Nanobody design against 2-amino-4-hydroxy-6-hydroxymethyldihydropteridine pyrophosphokinase

Target, from Gammaproteobacteria: MTRVYVGIGSNLRPEQNLQLAIRELAARYHQLDVSPVYRNPAVGFDGDDFLNMVAAFDCEQTPEQLLESFEQIHDLASRVRGGDRLVSRTLDIDLLLYGDRIQDKPPLPREDVLDYLFVLKPLAELAPNLRHPLTGMTMAEHLAAKQCAEHRLDRVELGFALS

Starting nanobody, numbered sequentially rather than by an antibody scheme: QVQLVESGGGSVQAGGSLRLSCAASGSISSFFAMAWFRQAPGKGREGVAVIGSSTEYADAVKGRFTISQDNAKNTLYLQMNSLKPEDTAMYYCAAEKKGPSFNFPRNIMVYAYWGQGTQVTVSS

This is the structural model for those sequences.
């Protein structure tokens, strides 16, 4: 059993797609915990705002098996029409951390954890005392260091049917 | 470290054209996406065009602006035709760091590298 952390994002029907992702993860894995949901606007471009969150759960699957499981959930969020079966992804579930594992392929820990406030902020709220495997610092310490005064994330109240 | 430098801005009458260039100090093929953003006086920065796995435009510029890149010259371009006074703004070149799998190139927060901007002024 390994504790894993995933980033979940969407900018197309994002409330519905986040709810789909959490429902499917809850059906597949144990001890699912969810962060607050954050929004930033799609300024200048047509479409919905971006919603992002983090989830954590326990699993016995390998990173490769988890990525395959996430692709199945991505497929549920998408529609496939006509002769060309490729459809733009409307939901993205990324494996951020797999216990304290350090590896190149798939990359763990994922750079997104420290690079993007919309990943780090919800992760630090979900697991403030979790230590980054490479830096040894907690997620709360990383968030405090990440001086992002010019970019704001708006908290969104979004309910999830966890059962 | 990557530096982005915009050029080609200036003043033009409504209906005119300009071509913006963005020279990169490193290989632009190493980025996941590149984009043009703009900021009018007293307004927030907004997206104009993105080039990555596909090309996307803001509704306000569709059919008038064309984003392109020349990998050999490490240069991003924005051809701006049929310019309007509301296109008056500082235009910024931006690049997304290659590696992260979050592929929302319309999200301004994913852009790690920014130029200093080039001013475009369109007179009525």
């Amino acid at each position: 059993m390994t504790r894993v952390y995933v980033g979940i994002g969407s900018n197309l029907r994002p409330e519905q797609n986040l709810q789909l992702a959490i429902r499917e993860l809850a059906a597949r894995y144990h001890q699912l915990d969810v962060s607050p949901v954050y929004r930033n606007p799609a300024v200048g471009f047509d479409g919905d705002d971006f919603l992002n969150m983090v989830a954590a759960f326990d699993c016995e699957q390998t990173p490769e098996q988890l990525l395959e499981s996430f692709e199945q959930i991505h497929d549920l969020a998408s529609r496939v029409r006509g002769g060309d079966r490729l459809v733009s992804r409307t939901l993205d579930i990324d494996l951020l951390l797999y216990g304290d594992r350090i590896q190149d392929k798939p990359p763990l820990p994922r750079e997104d954890v420290l690079d993007y406030l919309f990943v780090l902020k919800p992760l630090a709220e979900l697991a403030p005392n979790l230590r980054h495997p490479l830096t040894g610092m907690t997620m709360a310490e990383h968030l405090a260091a990440k001086q992002c005064a010019e970019h704001r994330l708006d908290r969104v109240e979004l309910g999830f049917a966890l059962s | 470290q990557v530096q982005l430098v915009e050029s080609g801005g200036g003043s033009v009458q409504a209906g005119g054209s300009l071509r913006l260039s963005c020279a990169a100090s490193g290989s632009i093929s190493s980025f996941f996406a590149m984009a043009w953003f703009r900021q009018a006086p007293g307004k927030g920065r907004e997206g104009v065009a993105v080039i990555g796995s596909s090309t996307e435009y803001a509704d306000a510029v569709k059919g008038r602006f064309t984003i392109s890149q020349d990998n050999a010259k490490n240069t991003l371009y924005l051809q701006m035709n049929s310019l309007k006074p509301e296109d008056t703004a500082m235009y910024y070149c931006a690049a997304e760091k290659k590696g992260p799998s979050f592929n929302f190139p319309r999200n301004i927060m994913v852009y790690a590298y920014w130029g200093q901007g080039t001013q475009v002024t369109v007179s009525s």

Nothing was measured in the laboratory: both the structures and the effects of mutations were computed predictions.

Candidate 1. V to P at position 110, in CDR3, was predicted to be strongly deleterious. The valine had rested against target F118, and with proline no reliable binding pose emerged. Proline's rigid ring may have distorted this stretch of backbone. The starting design remained the parent.

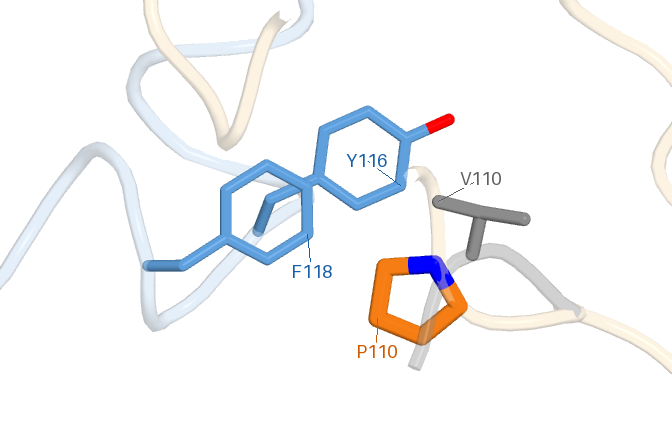
V to P at position 110, overlaid on the parent's pose near target Y116 and F118, with the old side chain gray, the new one orange and target residues blue. The close-ups each come from a single predicted structure, whose polar contacts are dashed; the text goes by what most predictions agree on, which may be fewer bonds.

Candidate 2. S to G at position 101 with R to L at position 106, both in CDR3, was predicted to be deleterious. S101 had hydrogen-bonded to target D94 and R110, while R106 had lain against target F45 and hydrogen-bonded to the D46 backbone. The mutant could not be docked convincingly, and neither mutation could be blamed alone.

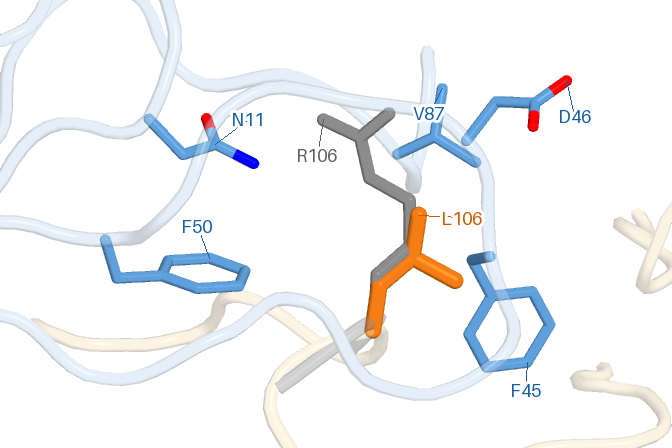
R to L at position 106, near target F45, D46 and F50.

Candidate 3. S to W at position 101 plus F to N at position 104 was predicted to be strongly deleterious. CDR3 residue F104 had covered target G9, S10, N11 and F50, and the mutant had no dependable pose. Crowding by tryptophan, loss of aromatic packing, or both could have been responsible.

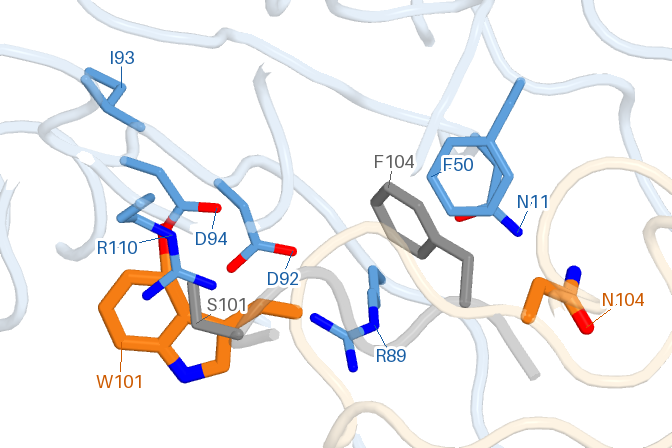
S to W at position 101 and F to N at position 104, near target N11, F50, D94 and R110.

Candidate 4. G to R at position 99 and N to R at position 103, both in CDR3, were together predicted to be beneficial. The old residues had only grazed target R110 and D92, respectively. R99 formed salt bridges with target E111, D112 and D115, R103 paired with D112, and both hydrogen-bonded to target Y116. Matching this acidic patch probably outweighed placing R103 near the target's positive R110, though the individual contributions were not separated. This became the parent.

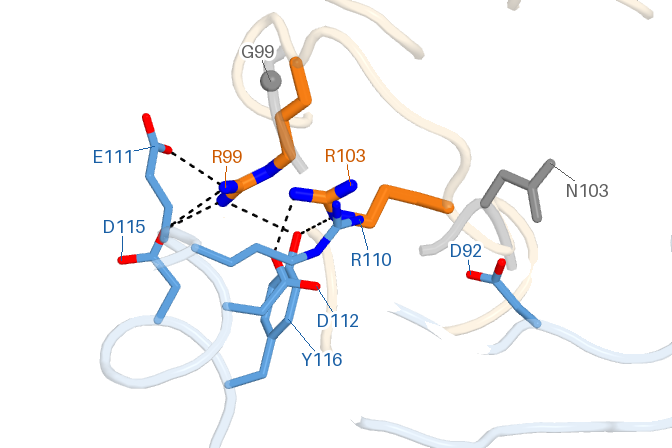
G to R at position 99 and N to R at position 103, near target E111, D112, D115 and Y116.

Candidate 5. The prediction for N to M at position 107, in CDR3, was strongly deleterious. The asparagine had hydrogen-bonded to target N40 and leaned on F50, whereas methionine gave no trustworthy pose. The site seemed to need a compact polar group, which a longer, nonpolar chain could not supply.

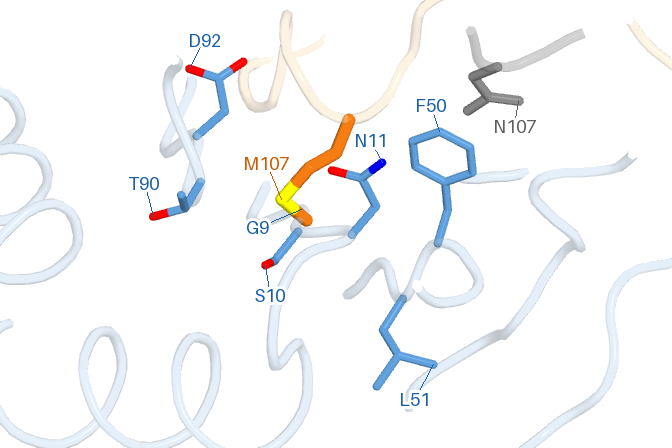
N to M at position 107, overlaid on the parent's pose near target N11 and F50.

Candidate 6. A to L at position 112, in CDR3, was predicted to be beneficial. Alanine had made no consistent contact, but leucine reached target D115 and Y116, and binder R99 settled against the same residues. The larger hydrophobic side chain probably buried surface that had been left open. The mutation was carried forward.

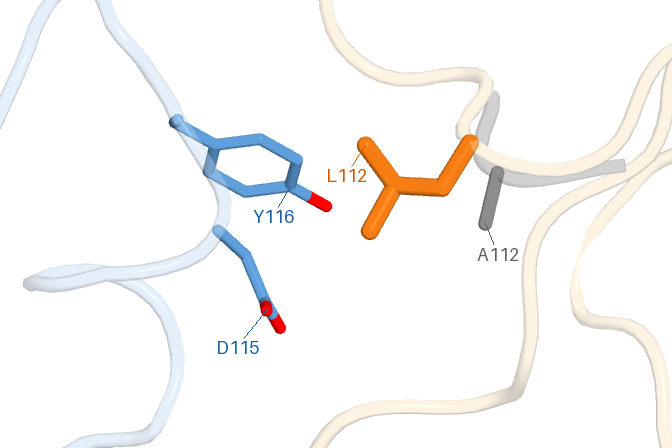
A to L at position 112, beside target D115 and Y116.

Candidate 7. R to Y at position 103 was predicted to be deleterious. In this parent, the arginine had formed salt bridges with target D94 and D112 and packed against Y116, while tyrosine merely brushed D92. Binder R99 also lost its salt bridges to target E111 and D112. An uncharged ring apparently suited this acidic region less well, and arginine stayed.

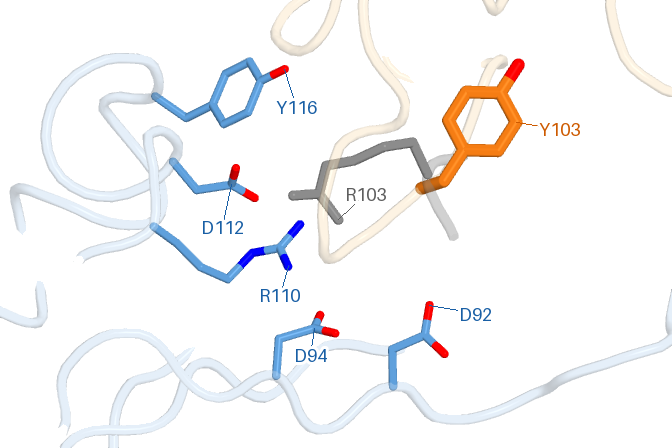
R to Y at position 103, near target D92, D94, D112 and Y116.

Candidate 8. D to L at position 59, in CDR2, was predicted to be neutral. The aspartate had sat close to the like-charged target D46, and leucine packed against that residue instead. Removing the apparent repulsion brought no clear gain, so the parent was unchanged.

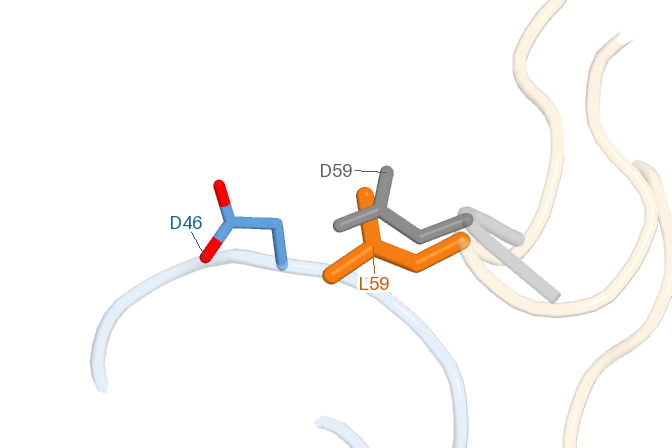
D to L at position 59, beside target D46.

Candidate 9. For V to W at position 110, the predicted effect was strongly deleterious. Tryptophan still contacted target Y116 and F118, but without the backbone hydrogen bond to Y116 seen with valine. Farther away, binder E46 and A58 lost contact with target V43 and G44, and binder R99 lost its salt bridge to E111. The bulky ring may have pushed the nanobody out of position.

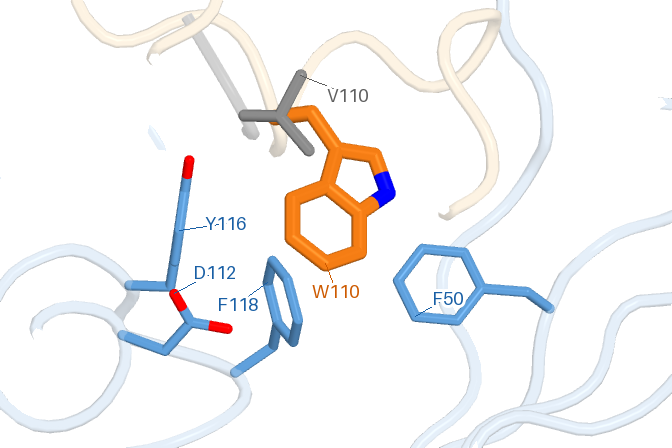
V to W at position 110, near target Y116 and F118.

Candidate 10. E to K at position 96 combined with P to K at position 100, both in CDR3, was predicted to be neutral. E96 had hydrogen-bonded to target Y116, and P100 had rested on target P107. K96 found no lasting partner and K100 only skimmed target R110, suggesting that extra positive charge did little without an acid to pair with. Neither was kept.

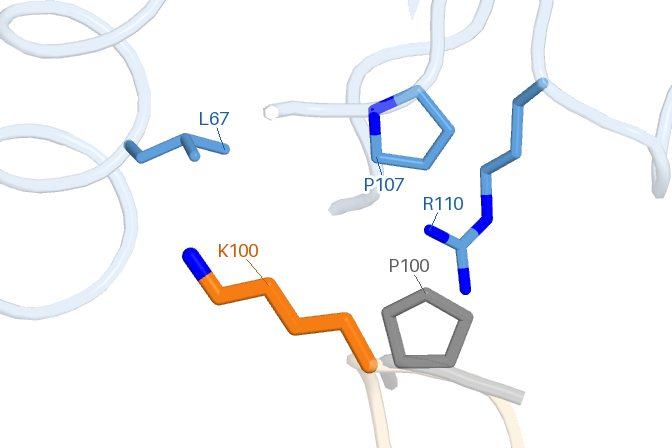
P to K at position 100, near target P107 and R110.

Candidate 11. V to I at position 110 came out neutral in the prediction, and valine was retained. Isoleucine preserved the packing on target Y116 and F118. It too lacked the backbone hydrogen bond, so tryptophan's penalty more likely came from size than from losing that bond.

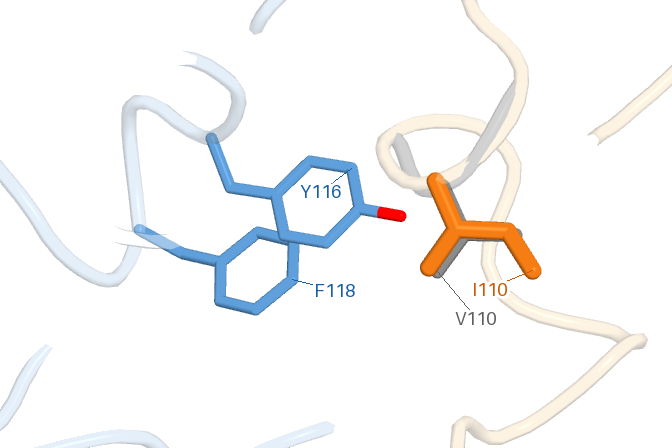
V to I at position 110, against target Y116 and F118.

Candidate 12. R to K at position 106 was predicted to be beneficial. Like arginine, lysine lay against target F45 and hydrogen-bonded to the D46 backbone. Elsewhere, binder F104 gained contact with target D92, while binder R103 gained a hydrogen bond to Y116 and lost its salt bridge to D94. These contacts did not clearly explain the gain. The lysine variant became the parent.

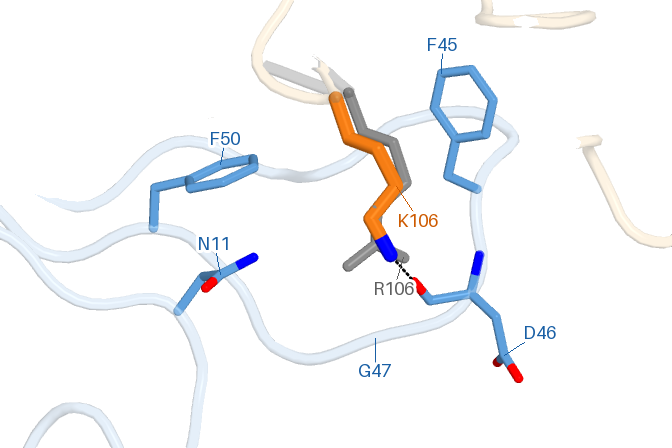
R to K at position 106, near target F45 and D46.

Candidate 13. D to Y at position 59 was predicted to be neutral. Tyrosine removed the negative charge near target D46 and made a backbone-to-backbone hydrogen bond with target G44. As with leucine, the position seemed tolerant but unrewarding, and aspartate stayed.

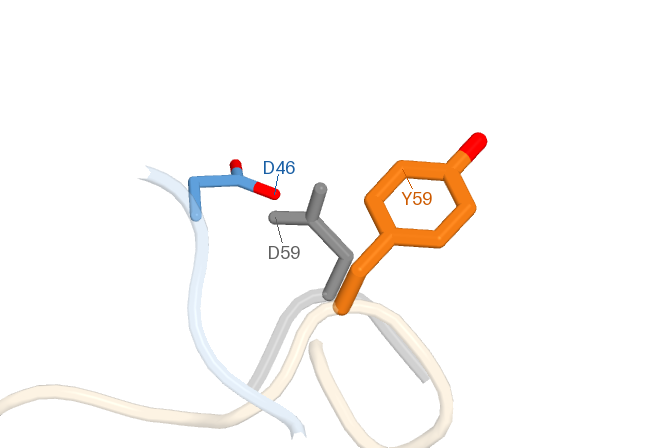
D to Y at position 59, beside target D46.

Candidate 14. On its own, S to G at position 101 was predicted to be beneficial. Glycine gave up serine's hydrogen bond to target R110, but the backbone of neighboring binder P100 gained one to that residue, perhaps because the loop could bend more freely. This cast suspicion on the leucine in candidate 2, although that parent was different. The glycine was carried forward.

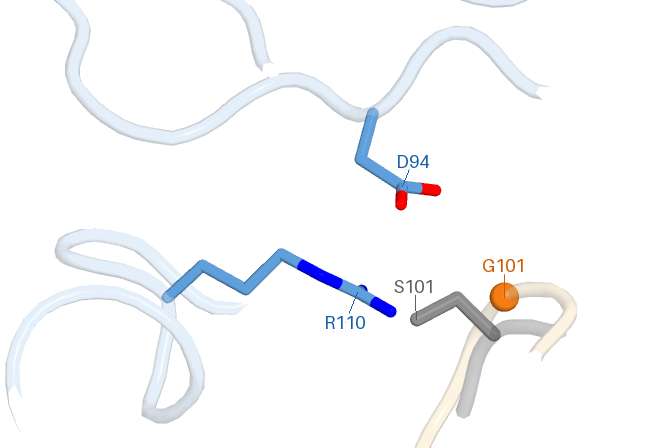
S to G at position 101, near target D94 and R110.

Candidate 15. E to D at position 56, in CDR2, was predicted to be neutral and was not adopted. Both acids made only glancing contact with target F45. Binder K106 lost its hydrogen bond to the target D46 backbone at no evident cost.

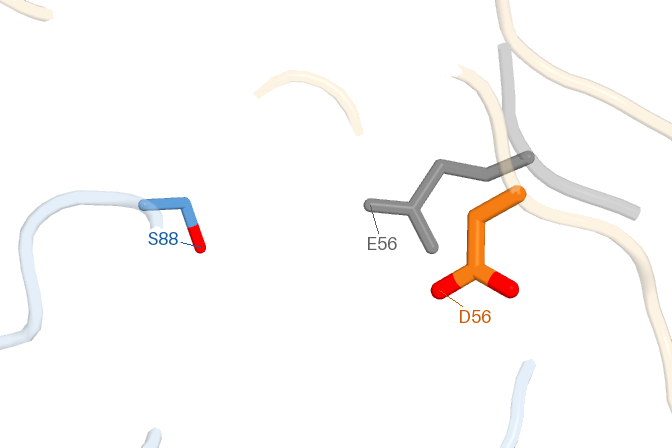
E to D at position 56, shown with target S88.

Candidate 16. F to G at position 104 was predicted to be deleterious. The ring had spanned target G9, S10, N11, F50 and D92, while glycine scarcely reached F50. Removing the side chain probably left this surface unfilled, so phenylalanine was kept.

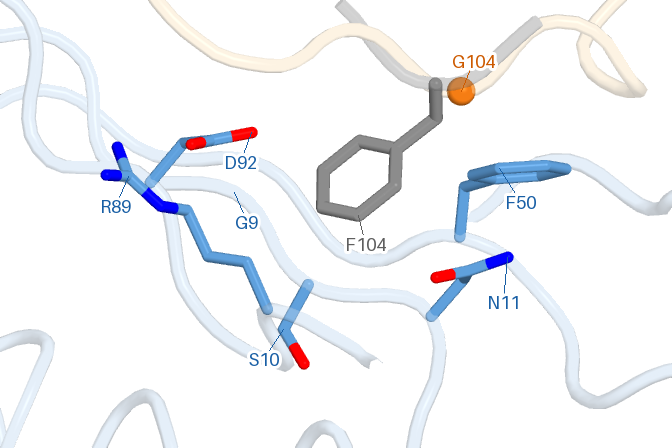
F to G at position 104, near target G9, S10, N11, F50 and D92.

The best design was candidate 14, predicted to be far better than the start and modelled with a confident interface. It carried G to R at position 99, S to G at position 101, N to R at position 103, R to K at position 106 and A to L at position 112.

Final sequence: QVQLVESGGGSVQAGGSLRLSCAASGSISSFFAMAWFRQAPGKGREGVAVIGSSTEYADAVKGRFTISQDNAKNTLYLQMNSLKPEDTAMYYCAAEKKRPGFRFPKNIMVYLYWGQGTQVTVSS

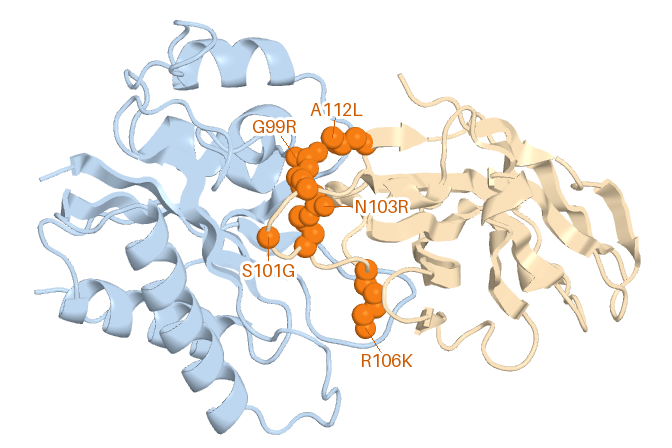
The final complex, with the target pale blue, the binder pale orange and side chains that differ from the start as orange spheres.

Overall, the predictions favored a CDR3 that combined well-placed positive charge with closely fitted packing. They favored arginine at binder positions 99 and 103: in the final model, R99 paired with target E111, D112 and D115, while R103 lay against target Y116. Lysine was preferred at 106, where it met target F45 and formed a salt bridge with D46, and glycine was preferred at 101.

The favored packing residues were phenylalanine at 104 over target G9 to N11 and F50, valine or isoleucine at 110 against Y116 and F118, and leucine at 112 against D115 and Y116. Position 107 favored asparagine, hydrogen-bonded to target N40. Binder F102 (against target R89 and D92), M109 (against L117, F118, H151 and L153) and the contacts with target V43 to F45 also carried the modelled interface, but were not mutated.

The predictions argued against proline or tryptophan at binder position 110, methionine at 107, tyrosine at 103 and glycine at 104. The mutations tried at 56 and 59, and the paired lysines at 96 and 100, offered no predicted gain.